Scientist: The target is an HTH hxlR-type domain-containing protein: MKQIERRSDCPISLSLDIFGDKWTLLILRDFIFFNNRHFNELVTVEKISTNILADRLNRLLENDIVKKEVDRNNKSSYLYSLTEKGIDLIPIVIEIYKWGANNIDGNNANSEFKNEVNSNFNKVTSEIVDRIKTTHNNVYKT

The starting nanobody, numbered sequentially along its chain, is: EVQLVESGGGVVQPGGSLRLSCAASGFTLYLKTIYWYRQAAGIERELIASIFNFTAPDYVDSVKGRFTISRDNSENTMYLQMNSLRAEDTGLYYCAAAEKATFDPNPEKYIDYWGQGTLVTVSS

This is the structural model for those sequences.
């Protein structure tokens, strides 16, 4: 599997080599905000191609940002989860939402959620982290 | 006990307004996807309005500009404001909520919580 060669040792640059593209960030959005966990549920609004989705998910798997398991309720499919390393990206994705909701005309942000993100960022972030941890644990445990 | 309980249904004349409420107990509506459905007699239940966690509301064309879905997280309650009511708006109105968001055109199978419905009658 071919990895992008390292442009520099800058932590920002290294992070962008992993998730610095629109498709990867939208996959993270779907895990975080939509709680979508199956391949066929991911990034459907933006109509991601199957090849791009598979490539970006493999990169996230290789970097231990997501993990996958056979879905106990449908053994022909996989269930994806954020790892602890992946959960650390939640504040970054919320900041992208915040910036877009505040600065880009014609966006469809929910006004109440936008206000909470602007006024109570740490609280909102903690609540989303807690939901992801609860949801991922509940799905894996029988 | 986990419940969604609708209220505010009733009889109204064409052109009138009603406000439906749906109170959640035993769970929080915060960060959930919320929905309103309606069911006219002899017809399948139809989705009429939704709010995903972080996006603005979406509506079926027949109610756009007349109905407004909203939520009040401090009261753990969702609402449907219905203006300019028509006879074809008559039906049983259900609130619903889901733990996940979906863009499936038929999201009903992903819904985790349903209310029991409140009747709206628009009669001339």
């Amino acid at each position: 599997m071919k990895q992008i060669e390292r442009r520099s040792d800058c932590p920002i640059s290294l992070s962008l080599d992993i998730f610095g593209d629109k498709w990867t960030l939208l996959i993270l959005r779907d895990f975080i905000f939509f709680n979508n966990r199956h391949f066929n549920e991911l990034v459907t609004v933006e109509k991601i191609s199957t090849n791009i989705l598979a490539d970006r998910l493999n990169r996230l798997l290789e970097n231990d940002i997501v993990k996958k398991e056979v879905d106990r309720n449908n053994k022909s499919s996989y269930l994806y989860s954020l790892t602890e390393k992946g959960i650390d990206l939640i504040p970054i994705v919320i900041e992208i939402y915040k910036w877009g909701a505040n600065n880009i005309d014609g966006n469809n942000a929910n006004s109440e959620f936008k206000n909470e993100v602007n006024s109570n960022f740490n609280k909102v972030t903690s609540e989303i982290v807690d939901r992801i941890k609860t949801t991922h644990n509940n799905v894996y445990k029988t | 006990e986990v419940q969604l309980v609708e209220s505010g249904g009733g009889v109204v004349q064409p052109g009138g307004s009603l406000r439906l409420s749906c109170a959640a107990s035993g769970f929080t509506l915060y960060l959930k996807t919320i929905y309103w459905y309606r069911q006219a007699a002899g017809i399948e239940r139809e989705l009429i309005a939704s709010i995903f966690n972080f996006t603005a509301p979406d509506y079926v064309d027949s109610v756009k500009g007349r109905f407004t879905i909203s939520r009040d997280n401090s009261e753990n309650t969702m609402y449907l404001q219905m203006n300019s009511l028509r006879a074809e708006d008559t039906g049983l109105y259900y609130c619903a909520a889901a733990e996940k968001a979906t863009f499936d055109p038929n999201p009903e199978k992903y819904i985790d919580y349903w209310g029991q419905g409140t009747l709206v009658t628009v009669s001339s």

Colleague: All structures and binding outcomes here are computational predictions, and none has been measured.

Scientist: What is the expected binding outcome of the first swap, T55L in CDR2?

Colleague: Probably much improved binding, so it becomes the current lead. Threonine and leucine both rest against the target's loop residue N108. A larger, nonpolar side chain may cover that spot better, though the contacts alone don't explain so large a gain.

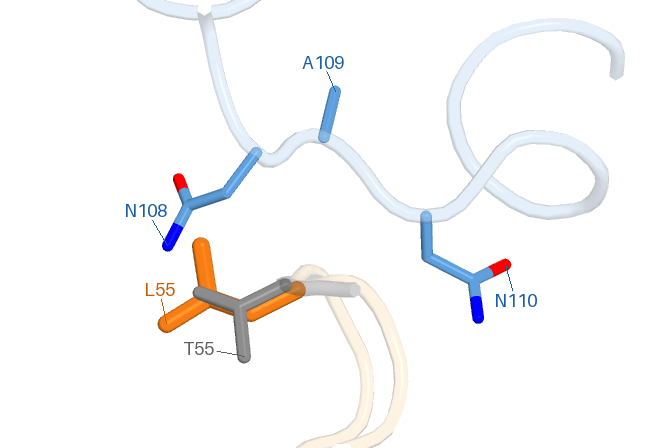
T55L beside target N108, A109 and N110, with the old side chain gray, the new one orange and target residues blue. Only one of the repeated predictions is pictured each time, with dashes for its possible hydrogen bonds; only those that persist from model to model count as bonds in the text.

Scientist: If A101Y in CDR3 were built, would it beat the current lead?

Colleague: Probably not; it would fall short. Tyrosine keeps alanine's packing and backbone hydrogen bond with target F34 but loses the bond to target N36. Binder F52 gains contacts while L31 and L55 lose some, suggesting that the ring disturbs the wider fit.

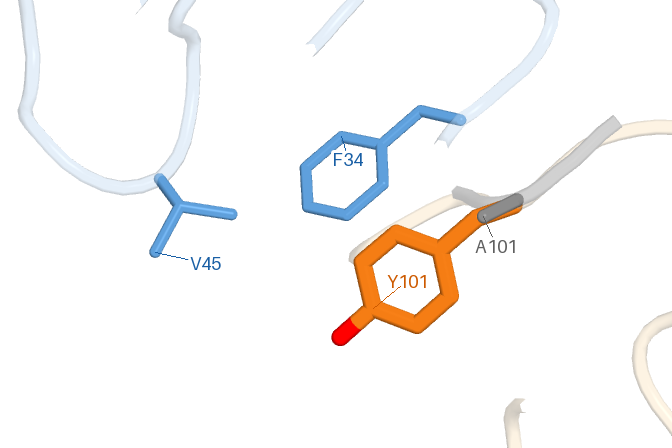
A101Y with target F34 and V45.

Scientist: Any binding benefit from F54I in CDR2?

Colleague: Yes, a predicted benefit, and it joins T55L in the current lead. Isoleucine gives up target F34 but still touches F33, Y97 and F113, and its backbone still bonds to Y97 and N110. A compact, branched side chain may sit more easily among those aromatic rings.

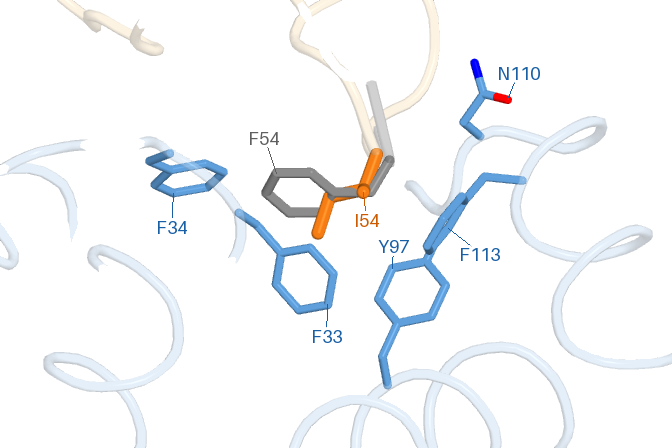
F54I among target F33, F34, Y97, N110 and F113.

Scientist: What should we expect from K100M in CDR3?

Colleague: Probably unchanged binding, so lysine stays. Its salt bridge to target E41 gives way to methionine lying against N35 and E41. The new packing may roughly repay the lost charge pairing.

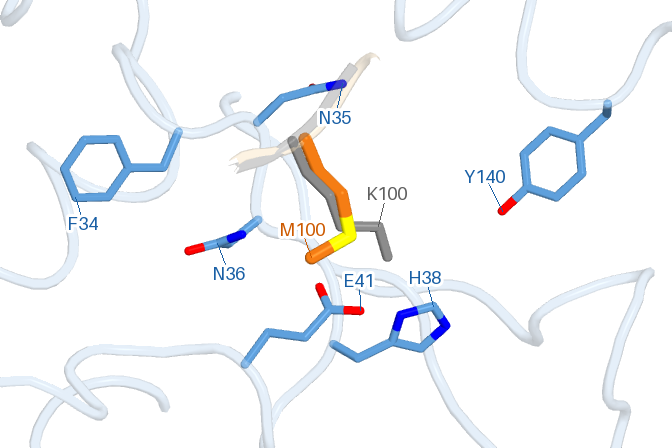
K100M near target N35, H38 and E41.

Scientist: Is an I54M variant predicted to bind better than the current lead?

Colleague: No, it's expected to be weaker. Methionine keeps isoleucine's partners and also reaches target R29 and F34, so touching more residues is no guarantee of improvement. Holding its flexible chain still may cost more than those contacts return.

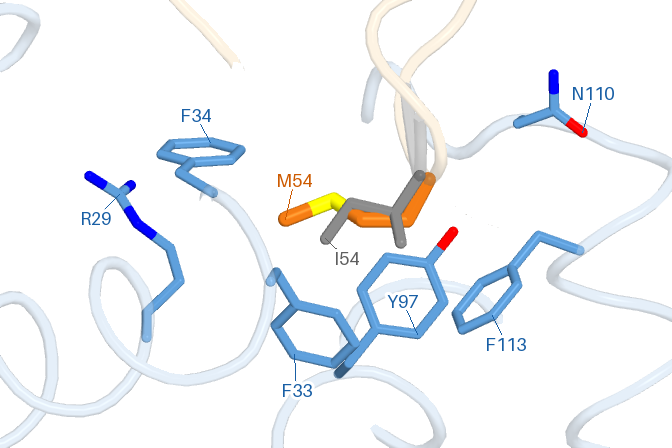
I54M with target R29, F33, F34, Y97 and F113.

Scientist: Does binding gain anything from L31E in CDR1?

Colleague: No, it's predicted to be a severe liability. Leucine lies against target F113, I128 and R131, with a backbone hydrogen bond to R131. With glutamate, the nanobody has no reliable placement on the target. A plausible cause is the cost of burying a charge on that largely nonpolar patch.

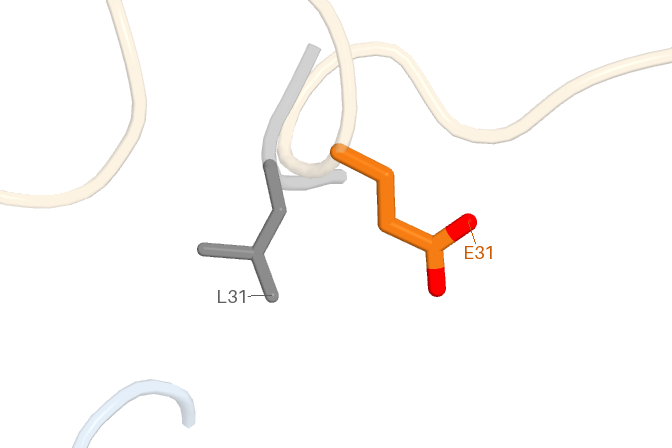
L31E, with the old binder laid onto the new pose and no target residue near enough to draw.

Scientist: Suppose L31V were built instead. Would it beat the current lead?

Colleague: Probably not; it would trail. Valine still touches target R131 but loses the hydrogen bond, along with F113 and I128. Binder Y30 picks up target F113, apparently without making up the difference. Nonpolar character seems insufficient here without reach.

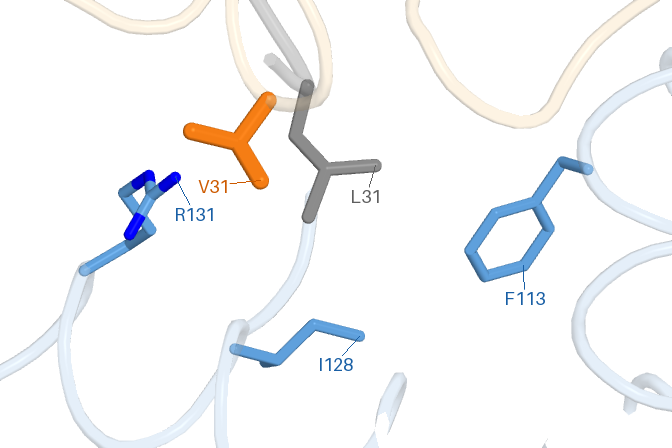
L31V beside target F113, I128 and R131.

Scientist: Any benefit from A101W in CDR3?

Colleague: None; it's a predicted liability. Tryptophan holds on to target F34 and adds V45, but the backbone bond to N36 goes. Binder L31, N53 and L55 also lose interactions. As with tyrosine, the bulk seems to unsettle other loops.

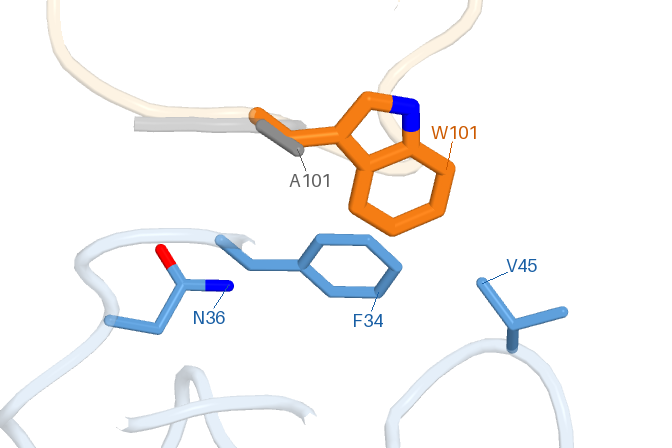
A101W with target F34, N36 and V45.

Scientist: What is the expected outcome of N53V in CDR2?

Colleague: Probably about the same binding, and the current lead stands. Asparagine hydrogen-bonds to the backbone of target F33, whereas valine only grazes F33 and N110. That bond appears to be dispensable.

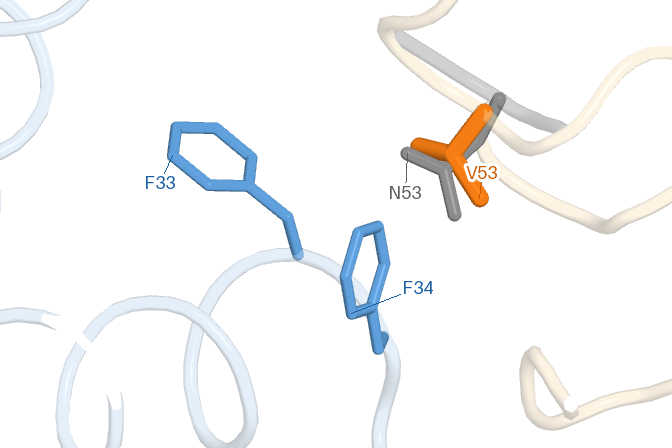
N53V near target F33 and F34.

Scientist: This round combines N53G and L55H in CDR2 with E99Y in CDR3. Would that overtake the current lead?

Colleague: Probably not; it would fall behind. Glycine loses the bond to target F33, histidine adds contact with target F34 and N108, and tyrosine keeps the backbone bond to target N35 but not R131. Binder Y30 also loses its hydrogen bond to target E127. No single swap can be blamed.

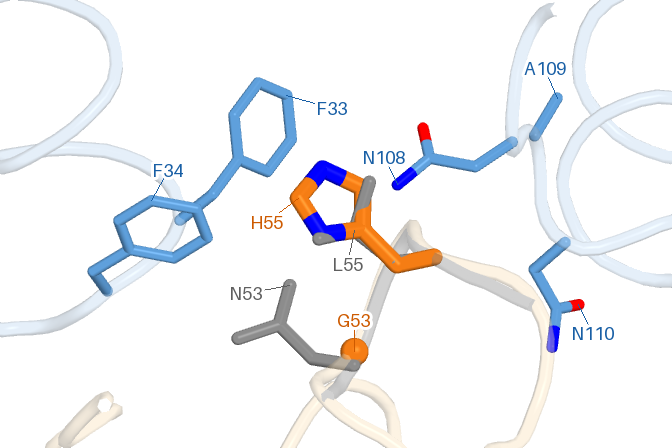
L55H and N53G with target F33, F34, N108 and N110.

Scientist: Any binding benefit from N53S and I54F together with F103Y in CDR3?

Colleague: No benefit and no harm are predicted, so none is kept. Serine drops the bond to target F33, phenylalanine regains target F34, and tyrosine covers target F34 and V45 as its predecessor does. Since isoleucine beats phenylalanine as a single swap, the accompanying changes may compensate, but the contacts don't show how.

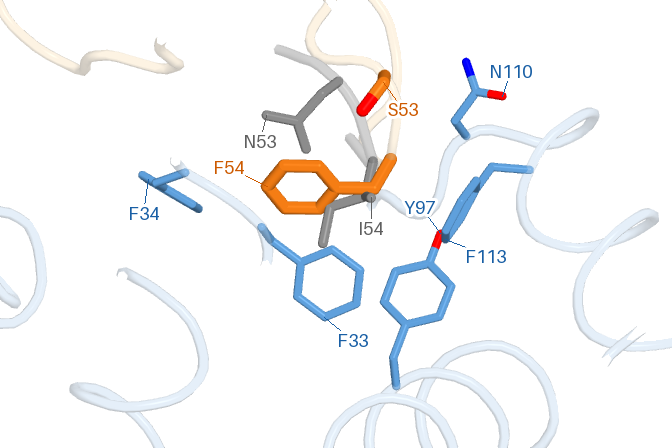
I54F and N53S among target F33, F34, Y97, N110 and F113.

Scientist: What outcome is expected from L31R in CDR1 with E99D and K100D in CDR3?

Colleague: Probably diminished binding. The nanobody shifts, and its new arginine leaves leucine's patch to form salt bridges with target E116 and E127. Binder D99 has no lasting contact, D100 trades the salt bridge with target E41 for contact with N35, and binder A101 loses its backbone bond to target F34. The new charge pairs seem not to cover the losses, though the swaps can't be judged separately.

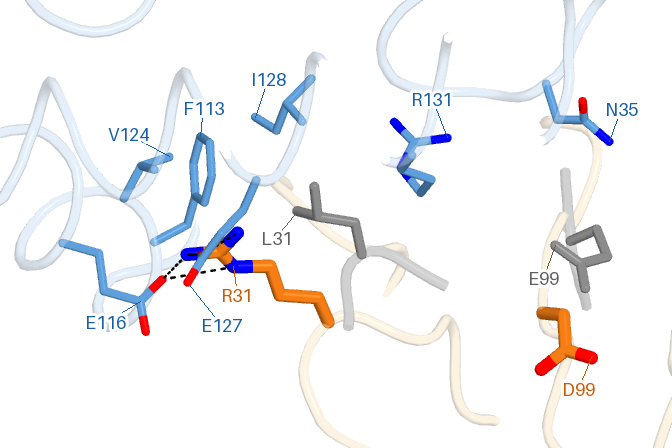
L31R and E99D with target N35, E116, V124, E127 and R131.

Scientist: Assuming L55K were built, would it beat the current lead?

Colleague: Probably not; it would fall far short. In the current lead, this CDR2 leucine makes a backbone hydrogen bond to target N110. Lysine loses it and leans on target N108, which binder A56 no longer packs against. Touching N108 is evidently not enough, and the site may tolerate a positive charge poorly.

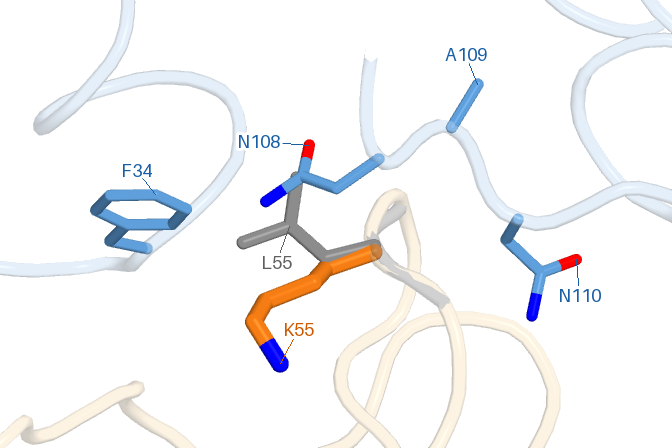
L55K beside target F34, N108, A109 and N110.

Scientist: Is there any gain from A101L in CDR3?

Colleague: None; it's expected to weaken binding. Leucine preserves alanine's interactions with target F34 and N36. Farther away, binder L31 loses target F113 and binder Y30 gains target I128. Those changes don't clearly explain the result, but every larger residue tried here does worse, which suggests limited room.

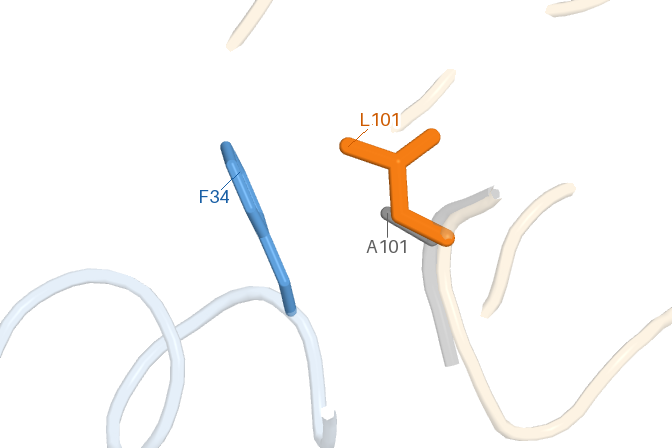
A101L next to target F34.

Scientist: What is the expected binding outcome of L31F in CDR1 with F52I and N53P in CDR2?

Colleague: Probably improved binding, and all three enter the current lead. Phenylalanine keeps target F113, I128 and R131 and extends to F33, though the backbone bond to R131 goes. Isoleucine meets target F34, where binder F52 has no stable contact. Proline gives up the bond to target F33 and only brushes F33 and F34. Better coverage of the aromatic patch may be the reason, but credit belongs to the combination.

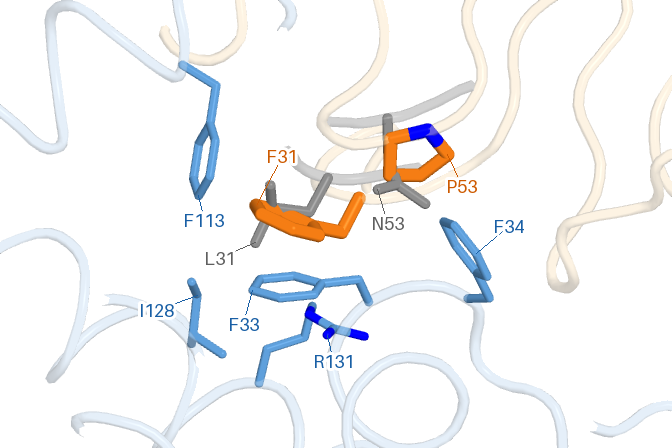
L31F and N53P with target F33, F34, F113, I128 and R131.

Scientist: On that background, would I54F beat the current lead?

Colleague: Probably not; it's predicted to bind far less well. Isoleucine now touches target F34 as well as F33, Y97 and F113. Phenylalanine keeps the backbone bonds but loses F34. Binder Y30, F31 and E99 also lose contact with target R131, F33 and N35, respectively. The extra ring may crowd the patch it shares with binder F31.

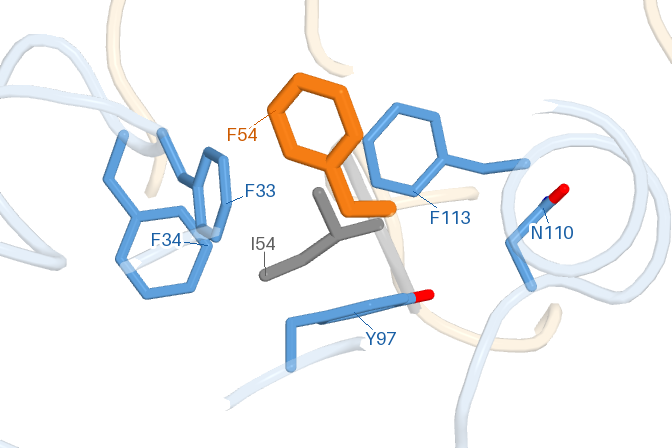
I54F among target F33, F34, Y97, N110 and F113.

Scientist: Which design comes out best overall?

Colleague: The one carrying L31F, F52I, N53P, F54I and T55L. It has a confidently modelled interface and is predicted to bind far better than the start: EVQLVESGGGVVQPGGSLRLSCAASGFTLYFKTIYWYRQAAGIERELIASIIPILAPDYVDSVKGRFTISRDNSENTMYLQMNSLRAEDTGLYYCAAAEKATFDPNPEKYIDYWGQGTLVTVSS

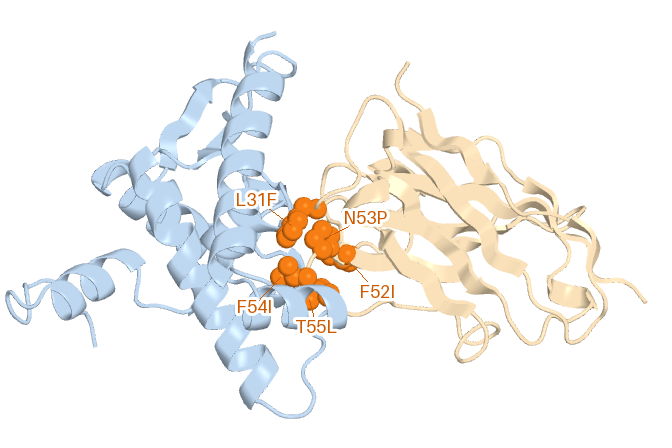
The whole final complex, with the target pale blue, the binder pale orange and side chains that differ from the start as orange spheres.

Scientist: So what does this target want from a binder?

Colleague: The predictions favor well-fitted nonpolar side chains against target F33, F34, Y97, F113 and I128. On the binder, that means compact isoleucine at 54, leucine at 55 beside the target's N108 loop, and a hydrophobic residue with enough reach at 31: leucine, or phenylalanine in company with I52 and P53. Small alanine suits 101, while F103 covers target F34 and V45.

Around that core, the favored design makes backbone hydrogen bonds from binder positions 54 to 56 to target N108 and N110, and from 99 and 101 to target N35 and F34. Binder Y30 bonds to target E127, and binder K100 pairs with target E41, although methionine does about as well there. Binder position 53 also tolerates change.

The predictions argue against glutamate or a short valine at 31, lysine at 55, bulk at 101, and methionine or phenylalanine at 54, especially phenylalanine once F31, I52 and P53 are in place.